Substitutions in a nanobody designed against Ruegeria HisA1

The target was 1-(5-phosphoribosyl)-5-[(5-phosphoribosylamino)methylideneamino] imidazole-4-carboxamide isomerase 1 (hisA1) from Ruegeria sp.

Target sequence: MMIYPTMELLDGRCVTLDKGNLDAPMIWHVDPVETAKGFAEAGAEWMHLTDFNALQGDSSNQDLVEELIRTAGLPIQLGGGIRSREQAEFWIEKGVGRVVIGTMAAYDPAAVAELAKYYPDQVVLAVDVWQGQVMTEGWRKSGAWTPEAFVKAFGNAPFAGILVTDIDSDMSDLDAQLGLISGLAEQAHSPVIASGVVRSKDDISRLKYLPNISGALVGRALFNKTITLEEAMETAQPNPEPVAEFL

Starting nanobody, numbered sequentially along its chain: EVQLVESGGGLVQPGGSLTLSCAASGFTVSSNYLAWYRQAPGKKRELVAGITQGGGTSLRDSVRGRFTISRDNAKNSVYLQMNSLRAEDTAVYYCVTYTQEGEKLFDYWGQGTLVTVSS

Computed backbone of the complex, before any changes:
Amino acid sequence: MMIYPTMELLDGRCVTLDKGNLDAPMIWHVDPVETAKGFAEAGAEWMHLTDFNALQGDSSNQDLVEELIRTAGLPIQLGGGIRSREQAEFWIEKGVGRVVIGTMAAYDPAAVAELAKYYPDQVVLAVDVWQGQVMTEGWRKSGAWTPEAFVKAFGNAPFAGILVTDIDSDMSDLDAQLGLISGLAEQAHSPVIASGVVRSKDDISRLKYLPNISGALVGRALFNKTITLEEAMETAQPNPEPVAEFL
Amino acid sequence: EVQLVESGGGLVQPGGSLTLSCAASGFTVSSNYLAWYRQAPGKKRELVAGITQGGGTSLRDSVRGRFTISRDNAKNSVYLQMNSLRAEDTAVYYCVTYTQEGEKLFDYWGQGTLVTVSS
Repeated sequence: MMIYPTMELLDGRCVTLDKGNLDAPMIWHVDPVETAKGFAEAGAEWMHLTDFNALQGDSSNQDLVEELIRTAGLPIQLGGGIRSREQAEFWIEKGVGRVVIGTMAAYDPAAVAELAKYYPDQVVLAVDVWQGQVMTEGWRKSGAWTPEAFVKAFGNAPFAGILVTDIDSDMSDLDAQLGLISGLAEQAHSPVIASGVVRSKDDISRLKYLPNISGALVGRALFNKTITLEEAMETAQPNPEPVAEFL
Repeated sequence: EVQLVESGGGLVQPGGSLTLSCAASGFTVSSNYLAWYRQAPGKKRELVAGITQGGGTSLRDSVRGRFTISRDNAKNSVYLQMNSLRAEDTAVYYCVTYTQEGEKLFDYWGQGTLVTVSS
């Protein structure tokens, strides 16, 4: 199972949002570019990047995101504010490895399915869930979709992944979160990436045994040092096969 | 002790230029995120520009292409170059930094410097 070290930007700073609250972010006193280079140096194969300014229609982080793409030393999966084919193509042309699309997919599934076909391995579907509903517009608006119906609407569209985020950390125990993710993974035709569920190594251990879970995002737990990136990646490794020796 | 002192504000005509300076003491500017915020009369404070520890920058959309944030590590100072000034840029400009103890963030603000763009 792949670990995606996750960085979230607000006003040029690494942040963690408490229940999506943009007005009171937890701010990490680290340099974004040096932090991303550290992800590469630790051996991560991908990182996930969310631009919370772009999610609000604010391009204040654009220069910093472009610098991260050029200099981090690993491919970036970028989300936040990608609302059109033109915006997705802009970031692809800048060298982002994947674009993560949520709100646009909820409003125009056919257009996003076509985009995934045109850009193989470069489009990730975002499924942001609150109380059984897909959320849109920066997690502020309940959409018309259940998560199951939303994923089903895309059929066999060739997404690089389906990113499932559990927004409601106060209401879910881990078993309910894993039940949702496992259920979506059973019906999905693309690999599922889990978000919002890793708090410790134990969560990674439980995720790696779920079928069709290709990866997990790890954000807050890296920045508050609950787990190192190396520990997360080691825990995510498959168990070695037993070796039988015969004389 | 962390201290920030702004200077370089003044009266300028539309289309003019100013350079704001923020002299820092009690920390090294290359070790901290620093930002310029502004507050117009009757408005909330808003981010204008930020510079990361590694020199990465962020700019408010309304000033992109007109303003540049930079730093001089030898002078322990951060600058805001403001070009093509408009009446809407009239505000008190503040230099800001942050320190952290565990998960607690502490912000430090300068006294501010007034920029007036008027004909």

All structures and binding outcomes described here were computed rather than measured.

The first variant carried Y33→F in CDR1. The starting design had no reliable pose, so the tyrosine's partners were unknown. A weaker binder was expected, and the pose stayed uncertain. Losing the hydroxyl may have mattered, but no contacts could confirm this.

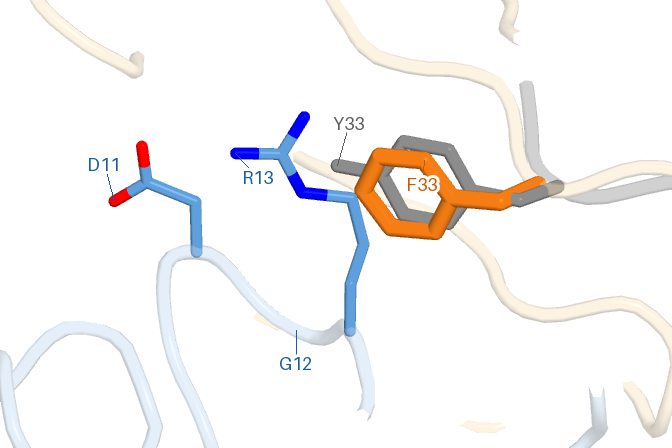
Binder Y33→F, with the old side chain gray, the new one orange and target D11, G12 and R13 blue. The close-ups each come from a single predicted structure, whose polar contacts are dashed; a bond that most other predictions lack is treated as absent in the text.

S31→N placed an amide at another CDR1 position with unknown contacts. This variant was also expected to bind more weakly than the start. Its placement remained unresolved, leaving the loss unexplained.

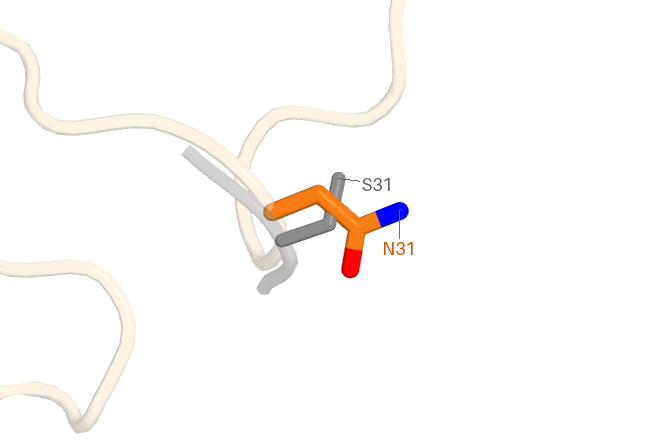
Binder S31→N, with no target residue near enough to draw.

In CDR2, S58→A removed the hydroxyl from a serine with no assignable partners. The prediction was for weaker binding, again without a dependable pose to explain it, and the start remained the current lead.

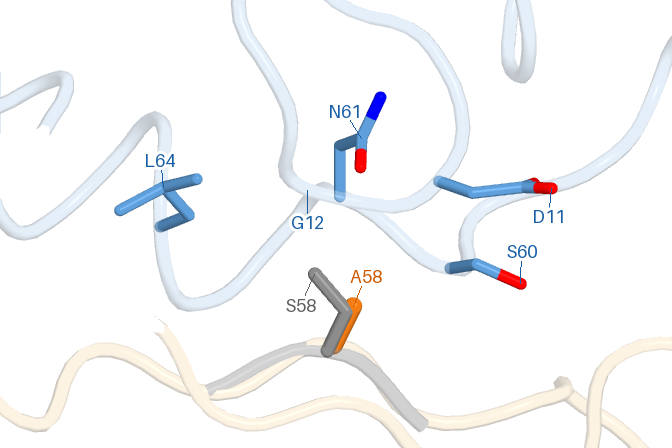
Binder S58→A with target D11, G12, S60, N61 and L64.

S58→T instead kept that hydroxyl and added a methyl group. The variant was expected to be a stronger binder and became the current lead. A credible pose emerged, with T58 resting against target S60 and helical L64. The extra methyl probably suited the leucine's nonpolar surface.

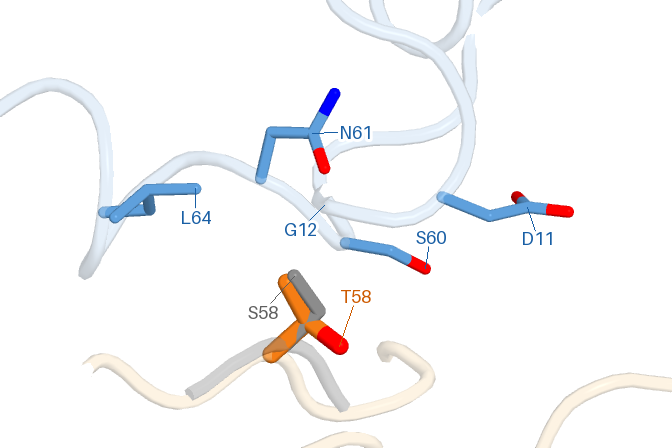
Binder S58→T with target D11, G12, S60, N61 and L64.

T52→M replaced a CDR2 threonine that hydrogen-bonded to target D31 and lay against P32. Binding was expected to weaken. The nanobody could no longer be placed reliably, perhaps because methionine was longer and lacked a hydroxyl to offer the aspartate.

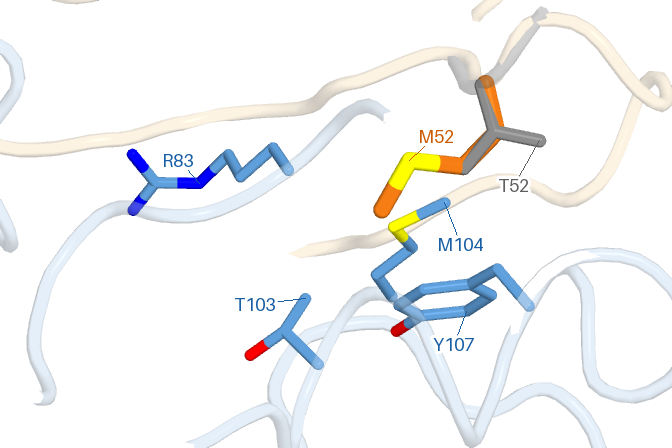
Binder T52→M with target R83, T103, M104 and Y107, the old binder laid onto the new pose.

In CDR3, L105→T exchanged a leucine resting on target I27 for a smaller, polar residue. Expected to be a far stronger binder, this variant became the current lead. T105 still touched I27 and also hydrogen-bonded to its backbone. Elsewhere, binder Q53 gained a hydrogen bond to the target V30 backbone, while binder Y98 and Q100 settled against target I27 and M26, respectively. Threonine likely satisfied a backbone group that leucine could not, helping the surrounding interface close.

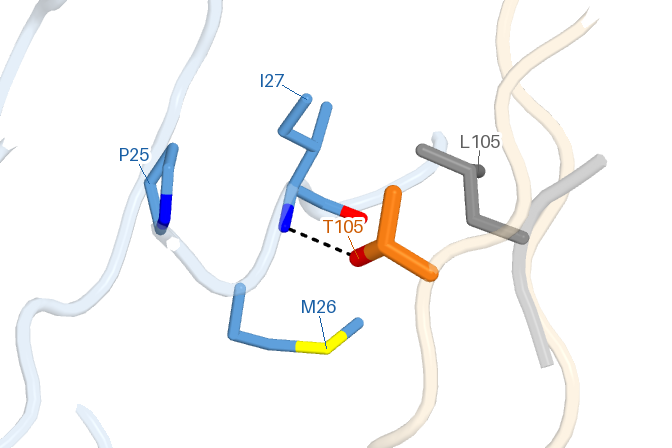
Binder L105→T with target P25, M26 and I27.

G54→H added a side chain to a CDR2 glycine whose backbone hydrogen-bonded to target D31. Expected binding was about the same, so the substitution was not kept. Histidine preserved that bond and leaned on target D31 and E34. Other contacts shifted, with binder Q53 trading its bond to target V30 for one to D31, so gains and losses may have cancelled.

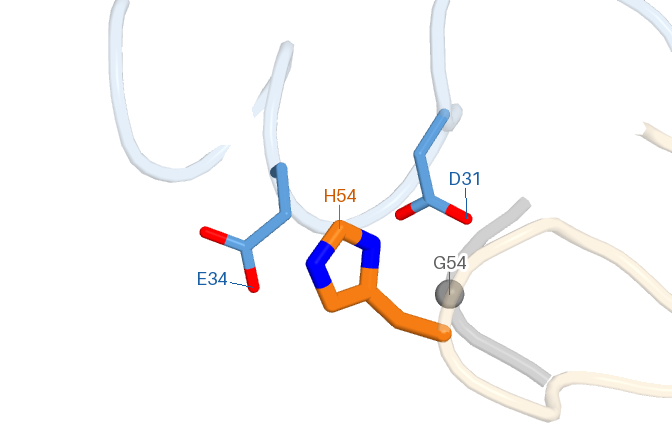
Binder G54→H with target D31 and E34.

G54→N put asparagine at the same position beside target D31. This time a far weaker binder was expected. The nanobody adopted another pose, with N54 hydrogen-bonding to the backbone of target A185, E186 and A188. Since the larger histidine had been tolerated, bulk alone was an unlikely cause, and the contacts did not explain the difference.

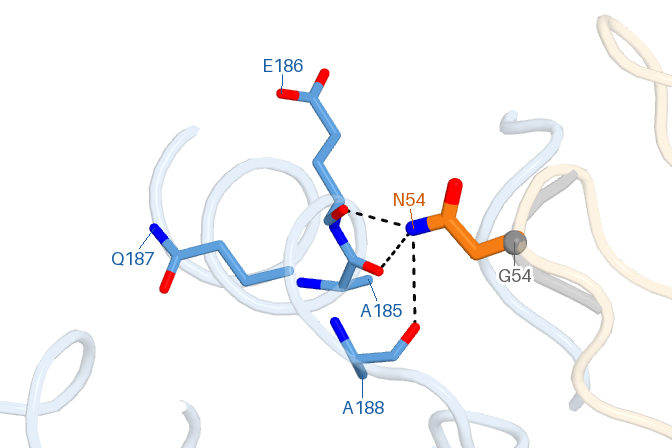
Binder G54→N with target A185, E186, Q187 and A188, the old binder laid onto the new pose.

Y98→A truncated a CDR3 tyrosine that hydrogen-bonded to target R13 and pressed against both R13 and I27. The variant was expected to be a weaker binder than the current lead. Alanine only grazed target R13 and H29, and binder T58 lost its contacts with target S60 and N61. A lone methyl was probably too short to bridge the surface the tyrosine had covered.

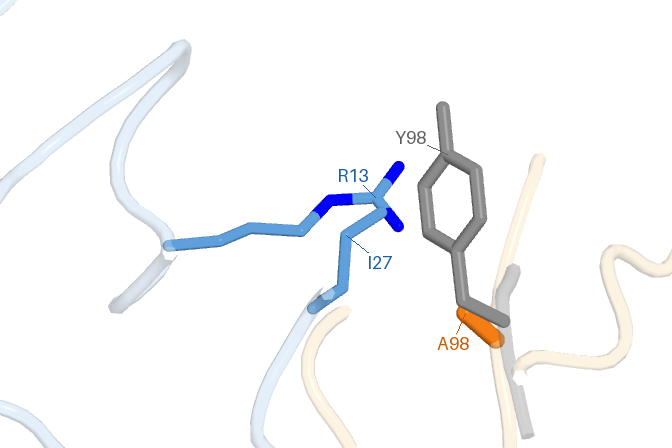
Binder Y98→A with target R13 and I27.

T105→R introduced a long, positive side chain where threonine had engaged target I27 and its backbone. Expected binding fell sharply. The pose changed, leaving R105 merely brushing target Y209. Arginine can donate hydrogen bonds, but presumably could not reproduce threonine's close fit to the target loop.

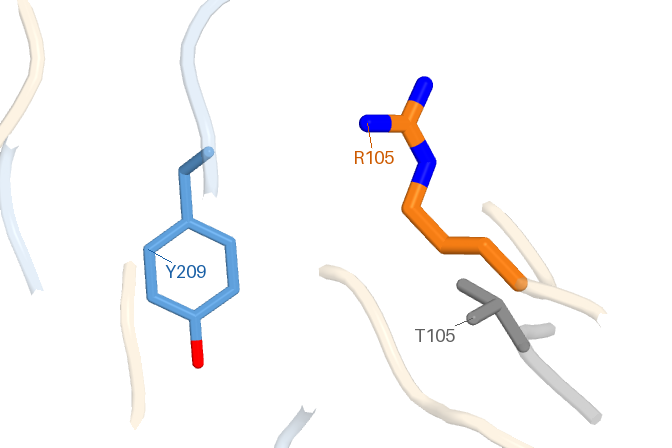
Binder T105→R with target Y209, the old binder laid onto the new pose.

G56→F gave an aromatic ring to a CDR2 position that had scarcely reached target E67. The variant was expected to bind about as well as the current lead, which stayed in place. F56 lay against target V33 and E67, while neighbouring contacts rearranged and binder S31 lost its backbone hydrogen bond to target H29. The added packing apparently brought no net benefit.

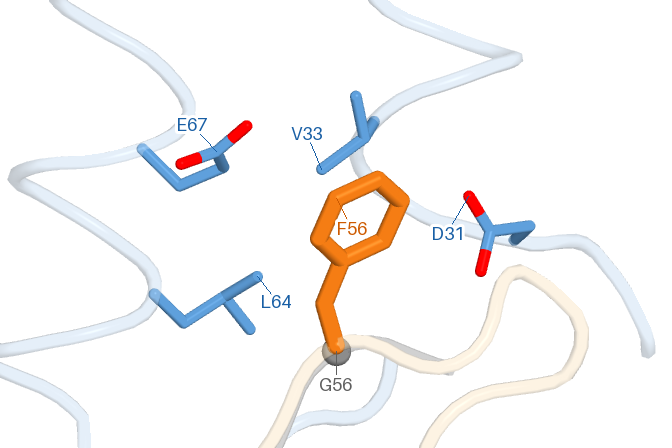
Binder G56→F with target D31, V33, L64 and E67.

G56→S placed a small polar side chain at that position near target E67. A stronger binder was expected, and this variant became the current lead. S56 hydrogen-bonded to E67, although binder T58 lost contact with target N61. A hydroxyl donor probably suited this helical glutamate better than either glycine or a nonpolar ring.

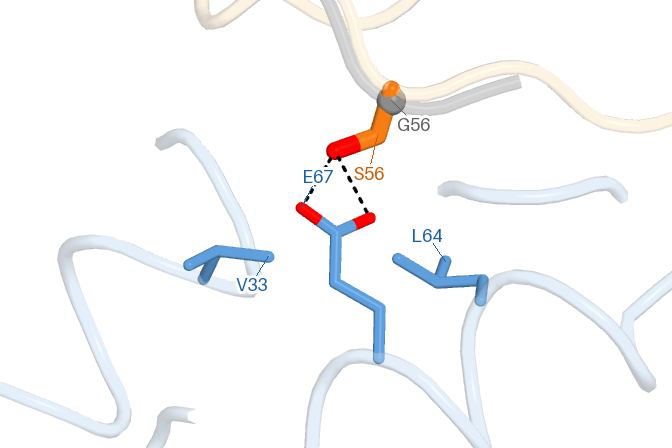
Binder G56→S with target V33, L64 and E67.

Y98→V replaced the tyrosine spanning target R13 and I27 with a branched, nonpolar residue. It was expected to give weaker binding. Valine touched target I27 and H29 but gave up R13, and binder Q100 lost its packing against target M26 and W28. Framework gains, including a hydrogen bond from binder Y37 to target R13, did not compensate. Together with alanine, this suggested that the position needed tyrosine's reach, its hydroxyl or both.

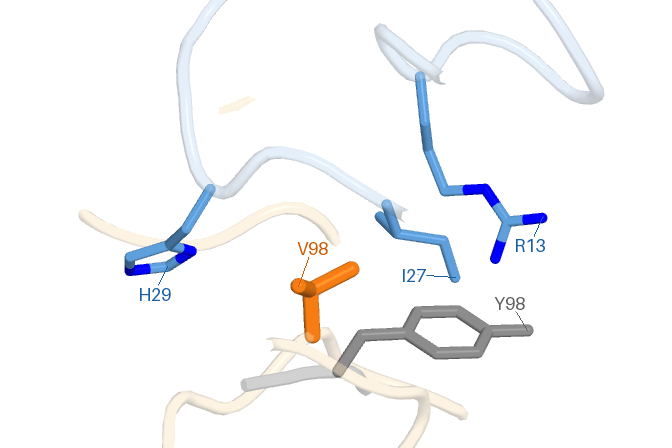
Binder Y98→V with target R13, I27 and H29.

Y33→D altered the CDR1 tyrosine, which in the current lead hydrogen-bonded to the target D11 backbone and covered G12 and R13. The variant was expected to be a much weaker binder. It took a different pose, with D33 only skimming target S205 and Y209. Aspartate lacked the ring's reach, and its charge may have been repelled by target D11.

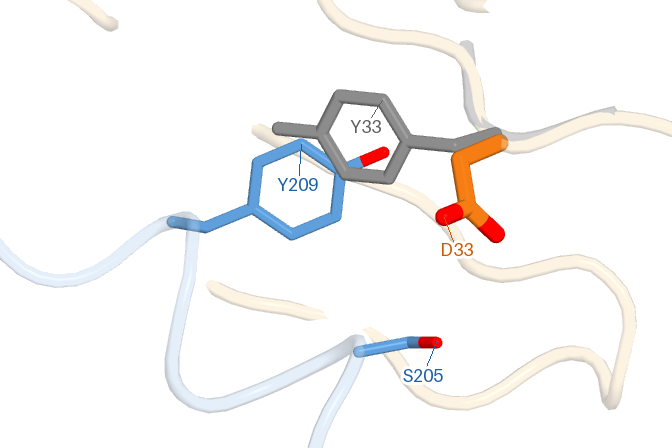
Binder Y33→D with target S205 and Y209, the old binder laid onto the new pose.

The best design overall combined S58→T, L105→T and G56→S. It had a confidently modelled interface and was expected to be a far stronger binder than the start.

Final sequence: EVQLVESGGGLVQPGGSLTLSCAASGFTVSSNYLAWYRQAPGKKRELVAGITQGGSTTLRDSVRGRFTISRDNAKNSVYLQMNSLRAEDTAVYYCVTYTQEGEKTFDYWGQGTLVTVSS

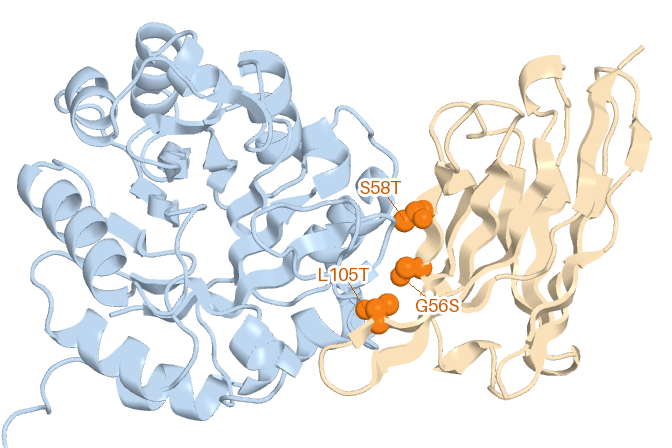
The final complex, with the target pale blue, the binder pale orange and the side chains that differ from the start as orange spheres.

Against this target, the predictions favored small hydroxyl-bearing side chains at three binder positions: threonine at 105 for the target I27 backbone, serine at 56 for target E67, and threonine at 58 against target L64. They also favored keeping binder T52 beside target D31, and binder Y33 and Y98 around the target loop from D11 to R13, where each tyrosine supplied both packing and a hydrogen bond. Glycine sufficed at binder position 54, whose backbone made the bond.

Other modelled contacts went untested by substitution. Binder Q100 lay along target M26, W28 and H29, while binder E103 and framework R64 formed salt bridges with target R220 and D63, respectively.

The predictions disfavored shortening either tyrosine, putting long side chains such as methionine at 52 or arginine at 105, and placing asparagine at 54. Rings at 54 and 56 added contact without improving expected binding, suggesting that this largely loop-built site rewarded well-placed hydrogen bonds and a close fit more than extra bulk.